The starting design is a 66-residue minibinder whose three helices all rest on a largely helical surface of its target, a DUF2087 domain-containing protein from Arthrobacter.

Target sequence: MTVSWQKVFSTLASEPLRDAYARAILGEDVSTRSREFSKLVESGLLLSDGSVNDGMFKDVLGSAAGARPRGVDRFFHEGRLDGLPAGQVDRLAVLEHLADRLFPLDQELDEPVVNLLVATVTGDIPTLRRALVDFGFLVRNPDGTRYRRAPAG

Starting binder: SEEKVKIVKDIIITYLEAFEEFEKAGYPVGQLNNLMRRLTFAKEKKELEEIKSLMKKLLERGKASN

Computed backbone of the complex, before any changes:
């Protein structure tokens, strides 16, 4: 079933619905008979049992276009990377997924920007940044001041 | 608490604004959605404040590109 992003954004733009969603995230009861509950379920932000749909934001971009990540999500806990996988196949899959998800094509980035983007998924920024470079997903220029995303493939 | 509710609502507003700016700039929105995914699991104020700070920095990056 395809999520209507227009409905999601219009729902979140509504203060009463945003308030009810925020309370649901924090574990407060939202009456299952309320208008707010019905709208949040209709949008996909809540599941019909009242729980927060944590899959809502998991694979928003590009996943419908092709290759299904082969269990990449199992290496994330509560939206954070738990550490790089020990196996080379899994590690490359995680790094490729992150390169696609975090970094724009055709743009040079300085290290503070790279650190900001990496910080969205890990607290161990130097380790992940180094791995992205070492495994060929980011390219660091010769003087070490700039990064760019390596071409796909 | 009402303080945590306000922080979550502020994060959501910032996300909507950042999403618009990123789409205009042609940036991938994945980092924004990473933060929203973390938000759906967040319980403690410290986690909420970290997510809020990162989302605001991303919004400013998007604005600077437009």
């Amino acid at each position: 079933m395809t999520v209507s992003w227009q409905k999601v954004f219009s729902t979140l733009a509504s203060e009463p619905l945003r308030d009810a969603y925020a309370r649901a995230i924090l574990g407060e009861d939202v009456s299952t008979r309320s208008r707010e509950f019905s709208k949040l379920v209709e949008s996909g932000l809540l599941l019909s049992d009242g729980s927060v749909n944590d899959g809502m934001f998991k694979d928003v971009l590009g996943s419908a276009a092709g290759a299904r990540p082969r269990g990449v999500d199992r290496f994330f806990h509560e939206g954070r990377l738990d550490g790089l996988p020990a196996g080379q196949v899994d590690r490359l899959a995680v790094l490729e997924h992150l390169a696609d998800r975090l970094f724009p094509l055709d743009q040079e980035l300085d290290e503070p920007v790279v650190n900001l983007l990496v910080a969205t998924v890990t607290g161990d920024i130097p380790t992940l940044r180094r791995a992205l470079v070492d495994f060929g997903f980011l390219v660091r220029n010769p003087d070490g001041t700039r990064y760019r995303r390596a071409p796909a493939g | 608490s009402e303080e945590k509710v306000k922080i979550v609502k502020d994060i959501i507003i910032t996300y909507l604004e950042a999403f618009e700016e990123f789409e205009k700039a042609g940036y991938p929105v994945g980092q924004l959605n990473n933060l929203m995914r973390r938000l759906t699991f967040a319980k403690e104020k410290k986690e909420l404040e970290e997510i809020k700070s990162l989302m605001k920095k991303l919004l400013e990056r998007g604005k600077a590109s437009n």

Binder helix 1 lays V8, I12, Y15 and L16 along a hydrophobic patch that includes target F9, L12, A22 and L26. Helix 2 reaches target F57, R80, R101 and T120, and helix 3 covers target V113, L116 and A119. All structures here are predicted, and the binding outcomes are calculated from them, not measured. Each variant is compared with the parent sequence, the best design up to that point.

T40->I, in binder helix 2, leaves computed binding about level. Isoleucine keeps threonine's contacts with target V52 and F57 and also reaches D54, but the extra packing brings no evident benefit, so T40 stays.

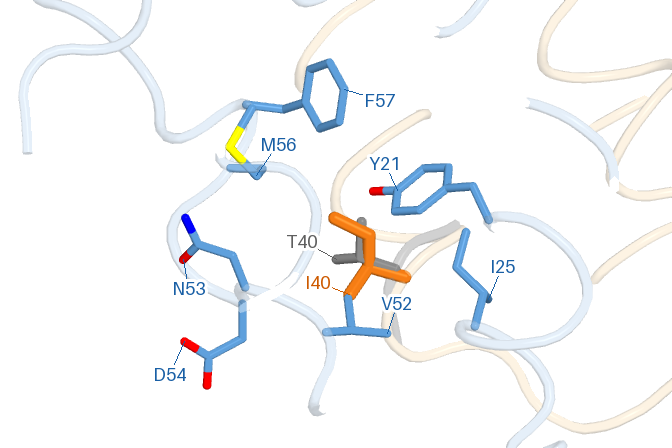
T40->I, with the old side chain in gray, the new one in orange and target residues, including V52, D54 and F57, in blue. Only one of the repeated predictions is pictured each time, with dashes for its possible hydrogen bonds; the text follows the consensus of the predictions, so the two can differ.

V8->L, in helix 1, is expected neither to help nor to hurt. Leucine adds target I25 to valine's partners, A22 and L26. Binder L39 meanwhile loses I25, so one contact may simply replace another.

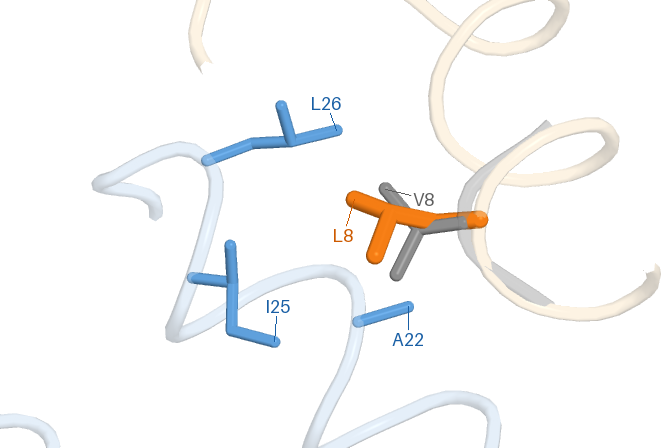
V8->L beside target A22, I25 and L26.

L39->I/K57->R matches the parent sequence in silico. Both changes conserve side-chain character, and the partners stay the same: target I25 for position 39 in helix 2, and target L116 for position 57 in helix 3.

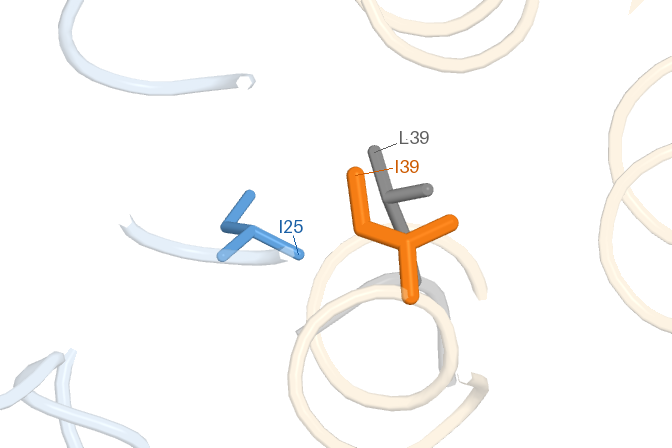
L39->I next to target I25.

K43->R, in the loop after helix 2, has little effect on predicted affinity. Either basic side chain donates a hydrogen bond to the backbone of target I25.

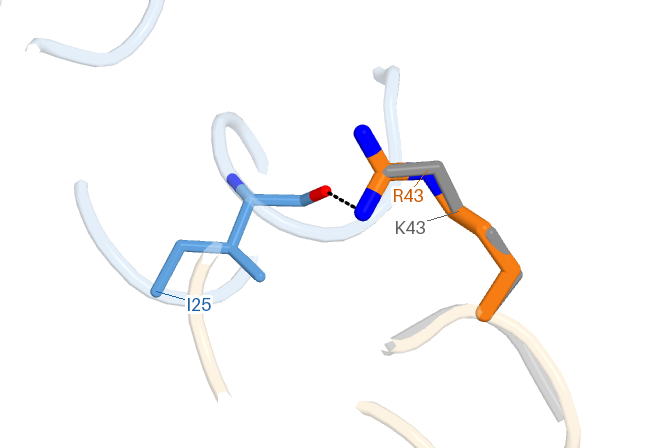
K43->R with target I25.

With G30->L, in helix 2, computed binding holds steady. Leucine rests against target R101, which glycine only grazes, but binder N34 stops packing there, perhaps cancelling any gain.

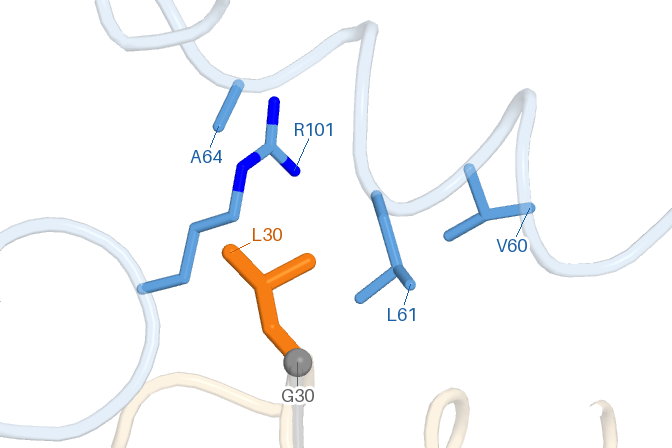
G30->L among target V60, L61, A64 and R101.

Y15->F, in helix 1, is expected to leave affinity much as it is. Without its hydroxyl, the ring loses target F9 but still meets F57, suggesting that the hydroxyl contributes little.

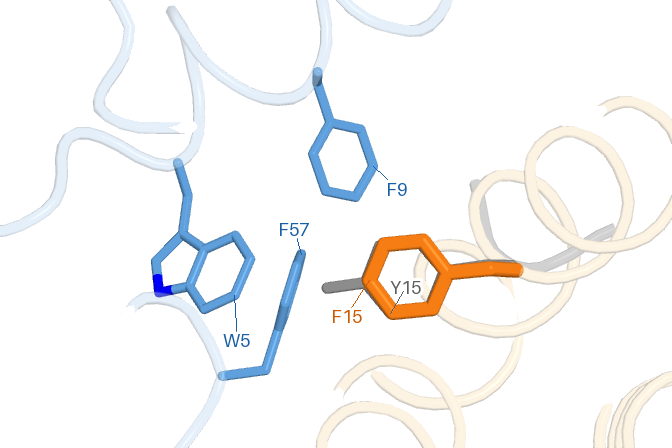
Y15->F near target W5, F9 and F57.

N34->L, in helix 2, comes out even in silico. Asparagine hydrogen-bonds to target R101 and T120, whereas leucine keeps only the packing against V121. Polar groups must shed water to pair up, which may be why losing these bonds costs so little.

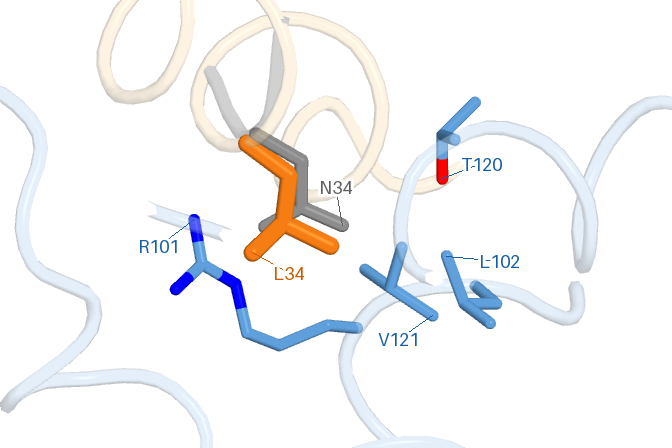
N34->L with target R101, L102, T120 and V121.

Computed binding scarcely moves with V5->L, in helix 1. The longer side chain keeps target R23 and L26 and adds A22, while binder K9 loses its packing against target R18. The starting design is still the parent sequence.

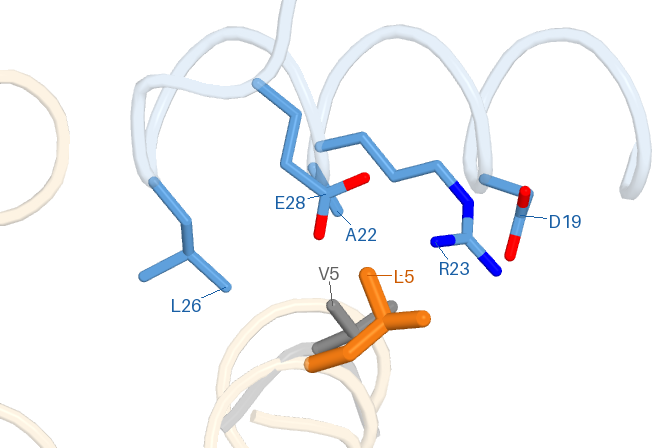
V5->L beside target A22, R23 and L26.

R38->Q, in helix 2, is expected to enhance affinity. Arginine hydrogen-bonds to the backbone of target A119 and T120, but holds its positive charge close to target R80. Neutral glutamine only brushes target G79 and R101 in this model, so relief from repulsion plausibly outweighs the lost bonds. The change is carried forward.

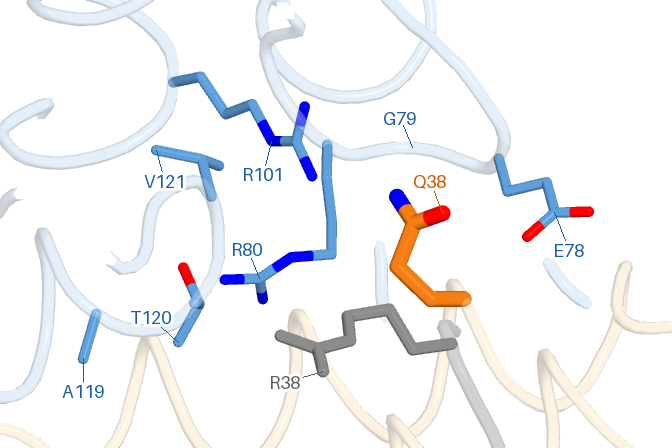
R38->Q amid target G79, R80, R101, A119 and T120.

Y27->L/R61->Y outperforms the new parent sequence in silico. In that parent, binder Y27, in the loop after helix 1, has no stable partner, and R61, in helix 3, lies against target P112. Now leucine meets target P104 and tyrosine meets target V113. Both seem suited to these nonpolar partners, but their contributions cannot be separated. Both are kept.

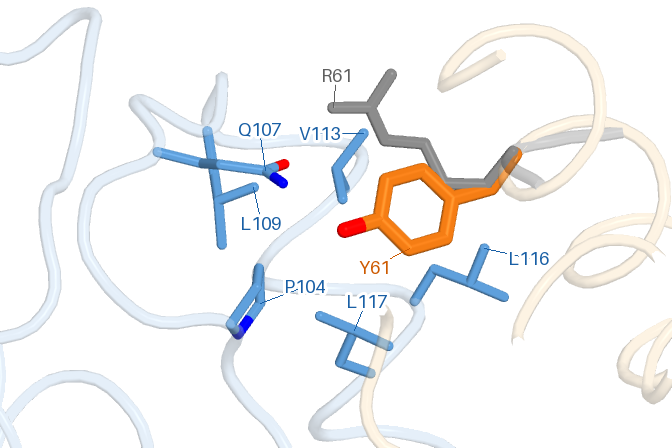
R61->Y, with the old binder laid onto the new pose, near target P104, V113, L116 and L117.

Q38->Y makes no real difference to computed binding. In the current parent sequence, glutamine hydrogen-bonds to target R80 and the backbone of G79 and T120, while tyrosine simply leans on R80. That two such different neutral residues perform alike suggests that removing the positive charge matters more than those bonds. Q38 stays.

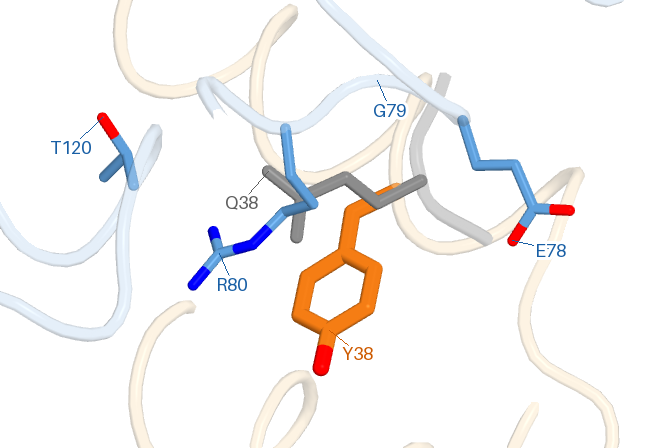
Q38->Y with target E78, G79, R80 and T120.

G30->S is predicted to be neutral for affinity. Serine packs against target R101 and hydrogen-bonds to its backbone, yet, as with leucine, closer contact gives no advantage over glycine.

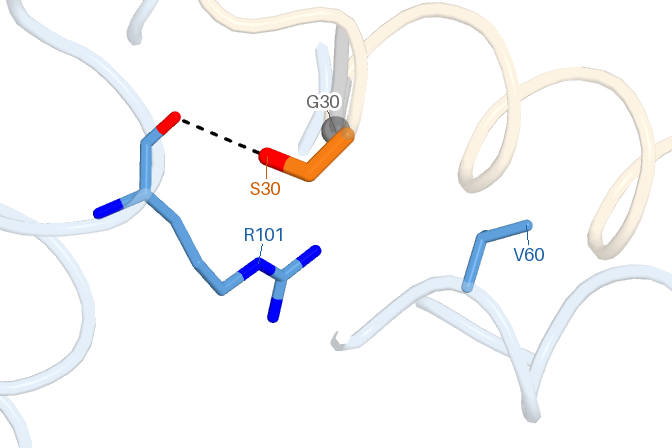
G30->S beside target V60 and R101.

With Q31->P, computed binding goes up. Proline keeps glutamine's contacts with target L117 and T120 and adds L102, while binder N34 trades hydrogen bonds to the target backbone for ones to R101 and T120. Proline is often well accommodated near the start of a helix, as here in helix 2, and it may stiffen the segment while offering the target leucines a nonpolar ring. It joins the parent sequence.

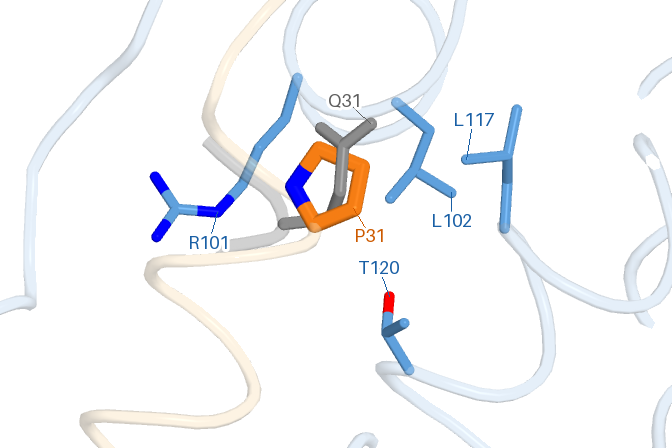
Q31->P among target R101, L102, L117 and T120.

L39->M/K57->M performs on a par with that parent in silico. Position 39 nearly loses target I25, while position 57 stays against target L116. Lysine, arginine and methionine all make the latter contact, so it probably depends on the aliphatic stem more than on charge.

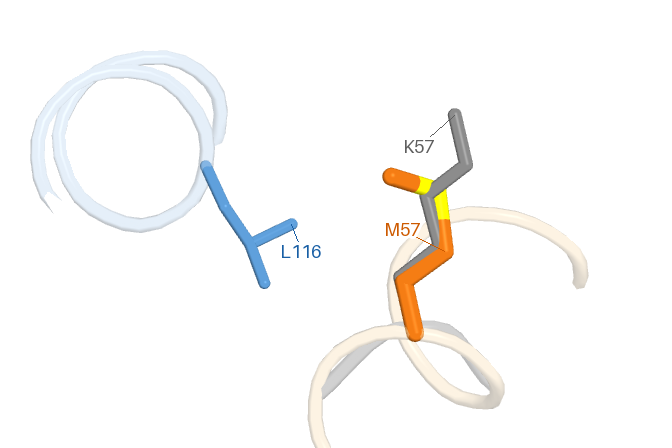
K57->M next to target L116.

L58->R, in helix 3, is expected to reduce affinity sharply. Leucine sits against target L116, whereas arginine finds no lasting partner and the binder shifts its pose. Binder L27, P28 and P31 lose target P104, F103 and L102, respectively. A charge at this hydrophobic position likely disturbs the seating of helix 3 and the nearby loop. L58 is retained.

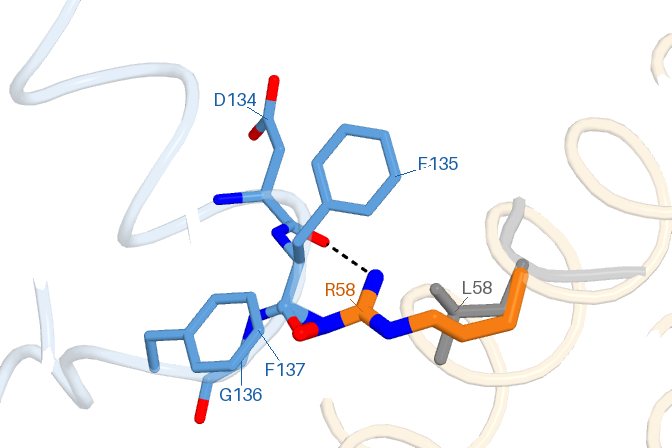
L58->R, with the old binder laid onto the new pose, and target D134, F135, G136 and F137.

F41->K, late in helix 2, leaves predicted affinity about the same. Lysine keeps the ring's contacts with target D54 and E78 and forms a salt bridge with D54. Any gain may be offset as binder R37 approaches the like-charged target R101 and binder Q38 loses its bond to target G79.

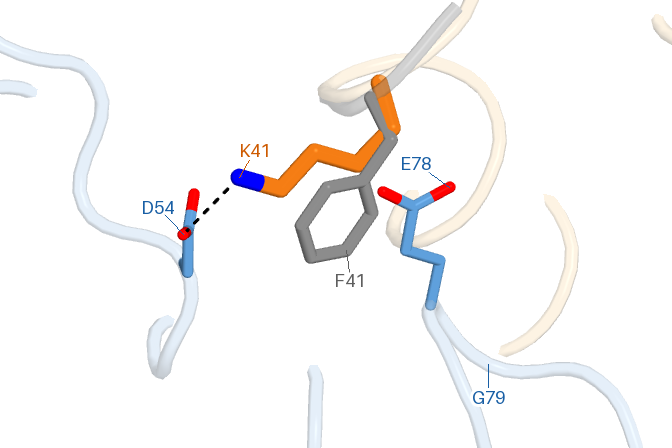
F41->K with target D54, E78 and G79.

L16->V/R37->K ties with the parent sequence in silico. In helix 1, the smaller valine keeps target F9 and L12 but loses A13. In helix 2, lysine leaves target F57 and the like-charged K58 for a salt bridge with D54. The effects may cancel, or each may be small.

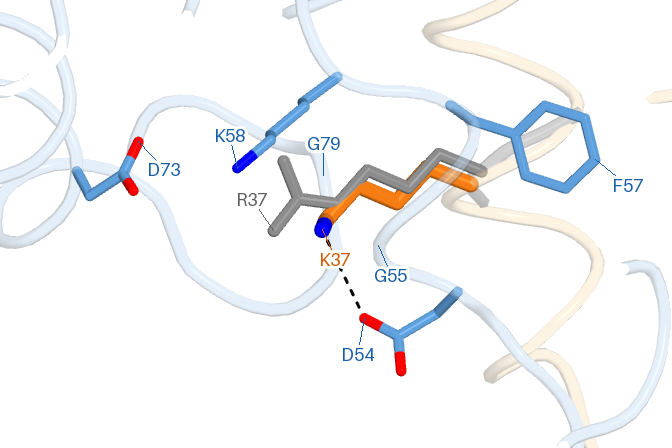
R37->K near target D54, F57, K58 and G79.

L48->M, in helix 3, is not expected to alter affinity appreciably. Methionine reaches target L26, which leucine only skims, but binder L39 and Y61 lose target I25 and L117, respectively, which may balance the gain.

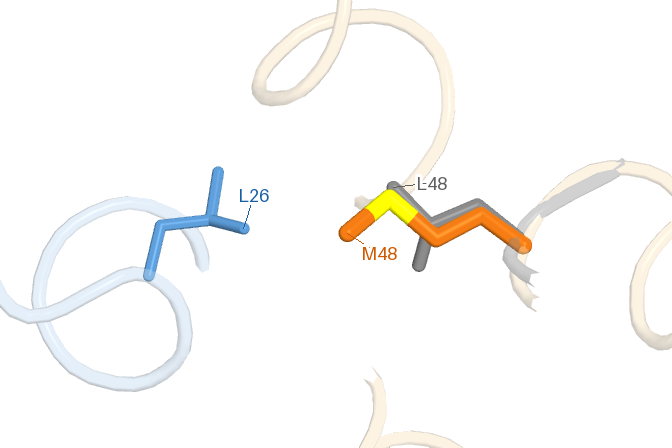
L48->M beside target L26.

With I13->K, in helix 1, computed binding is essentially unchanged. Packing against target R18 gives way to a close approach of two positive charges. The contacts do not explain why this is tolerated.

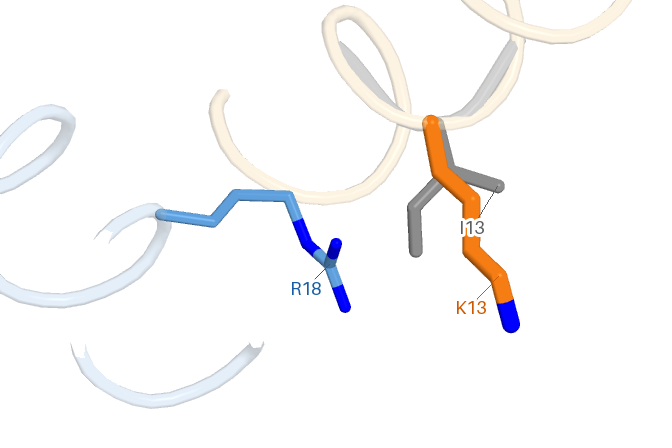
I13->K next to target R18.

The best design overall carries Y27->L/Q31->P/R38->Q/R61->Y. It far outperforms the starting design in silico, and its interface is predicted with confidence.

Final binder: SEEKVKIVKDIIITYLEAFEEFEKAGLPVGPLNNLMRQLTFAKEKKELEEIKSLMKKLLEYGKASN

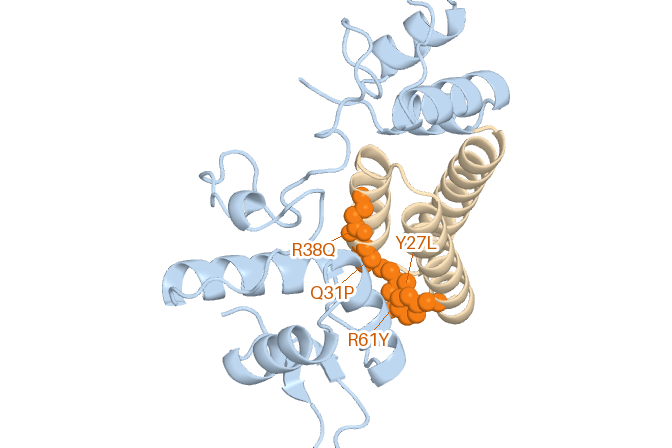
The final complex, with the target in pale blue, the binder in pale orange and the side chains of Y27->L/Q31->P/R38->Q/R61->Y as orange spheres.

The predictions favor a binder that covers target L102, P104, V113, L116 and L117 with largely nonpolar side chains: leucine at binder position 58, proline at 31, and leucine at 27 together with tyrosine at 61. Opposite target R80, they favor a neutral residue at binder position 38, where glutamine and tyrosine serve about equally. Helix 1 keeps its hydrophobic face of V5, V8, I12, Y15 and L16 against the target, flanked by salt bridges from binder E2 to target R23 and from binder K9 to target E15 and D19. The conservative changes tried on that face are tolerated.

The models argue against arginine at binder position 38 and, most strongly, at 58, although positive charge is tolerated at 13 and 41. They also give little reason to chase an extra contact, hydrogen bond or salt bridge at binder positions 30, 40, 41 or 48, where such additions leave computed binding about level.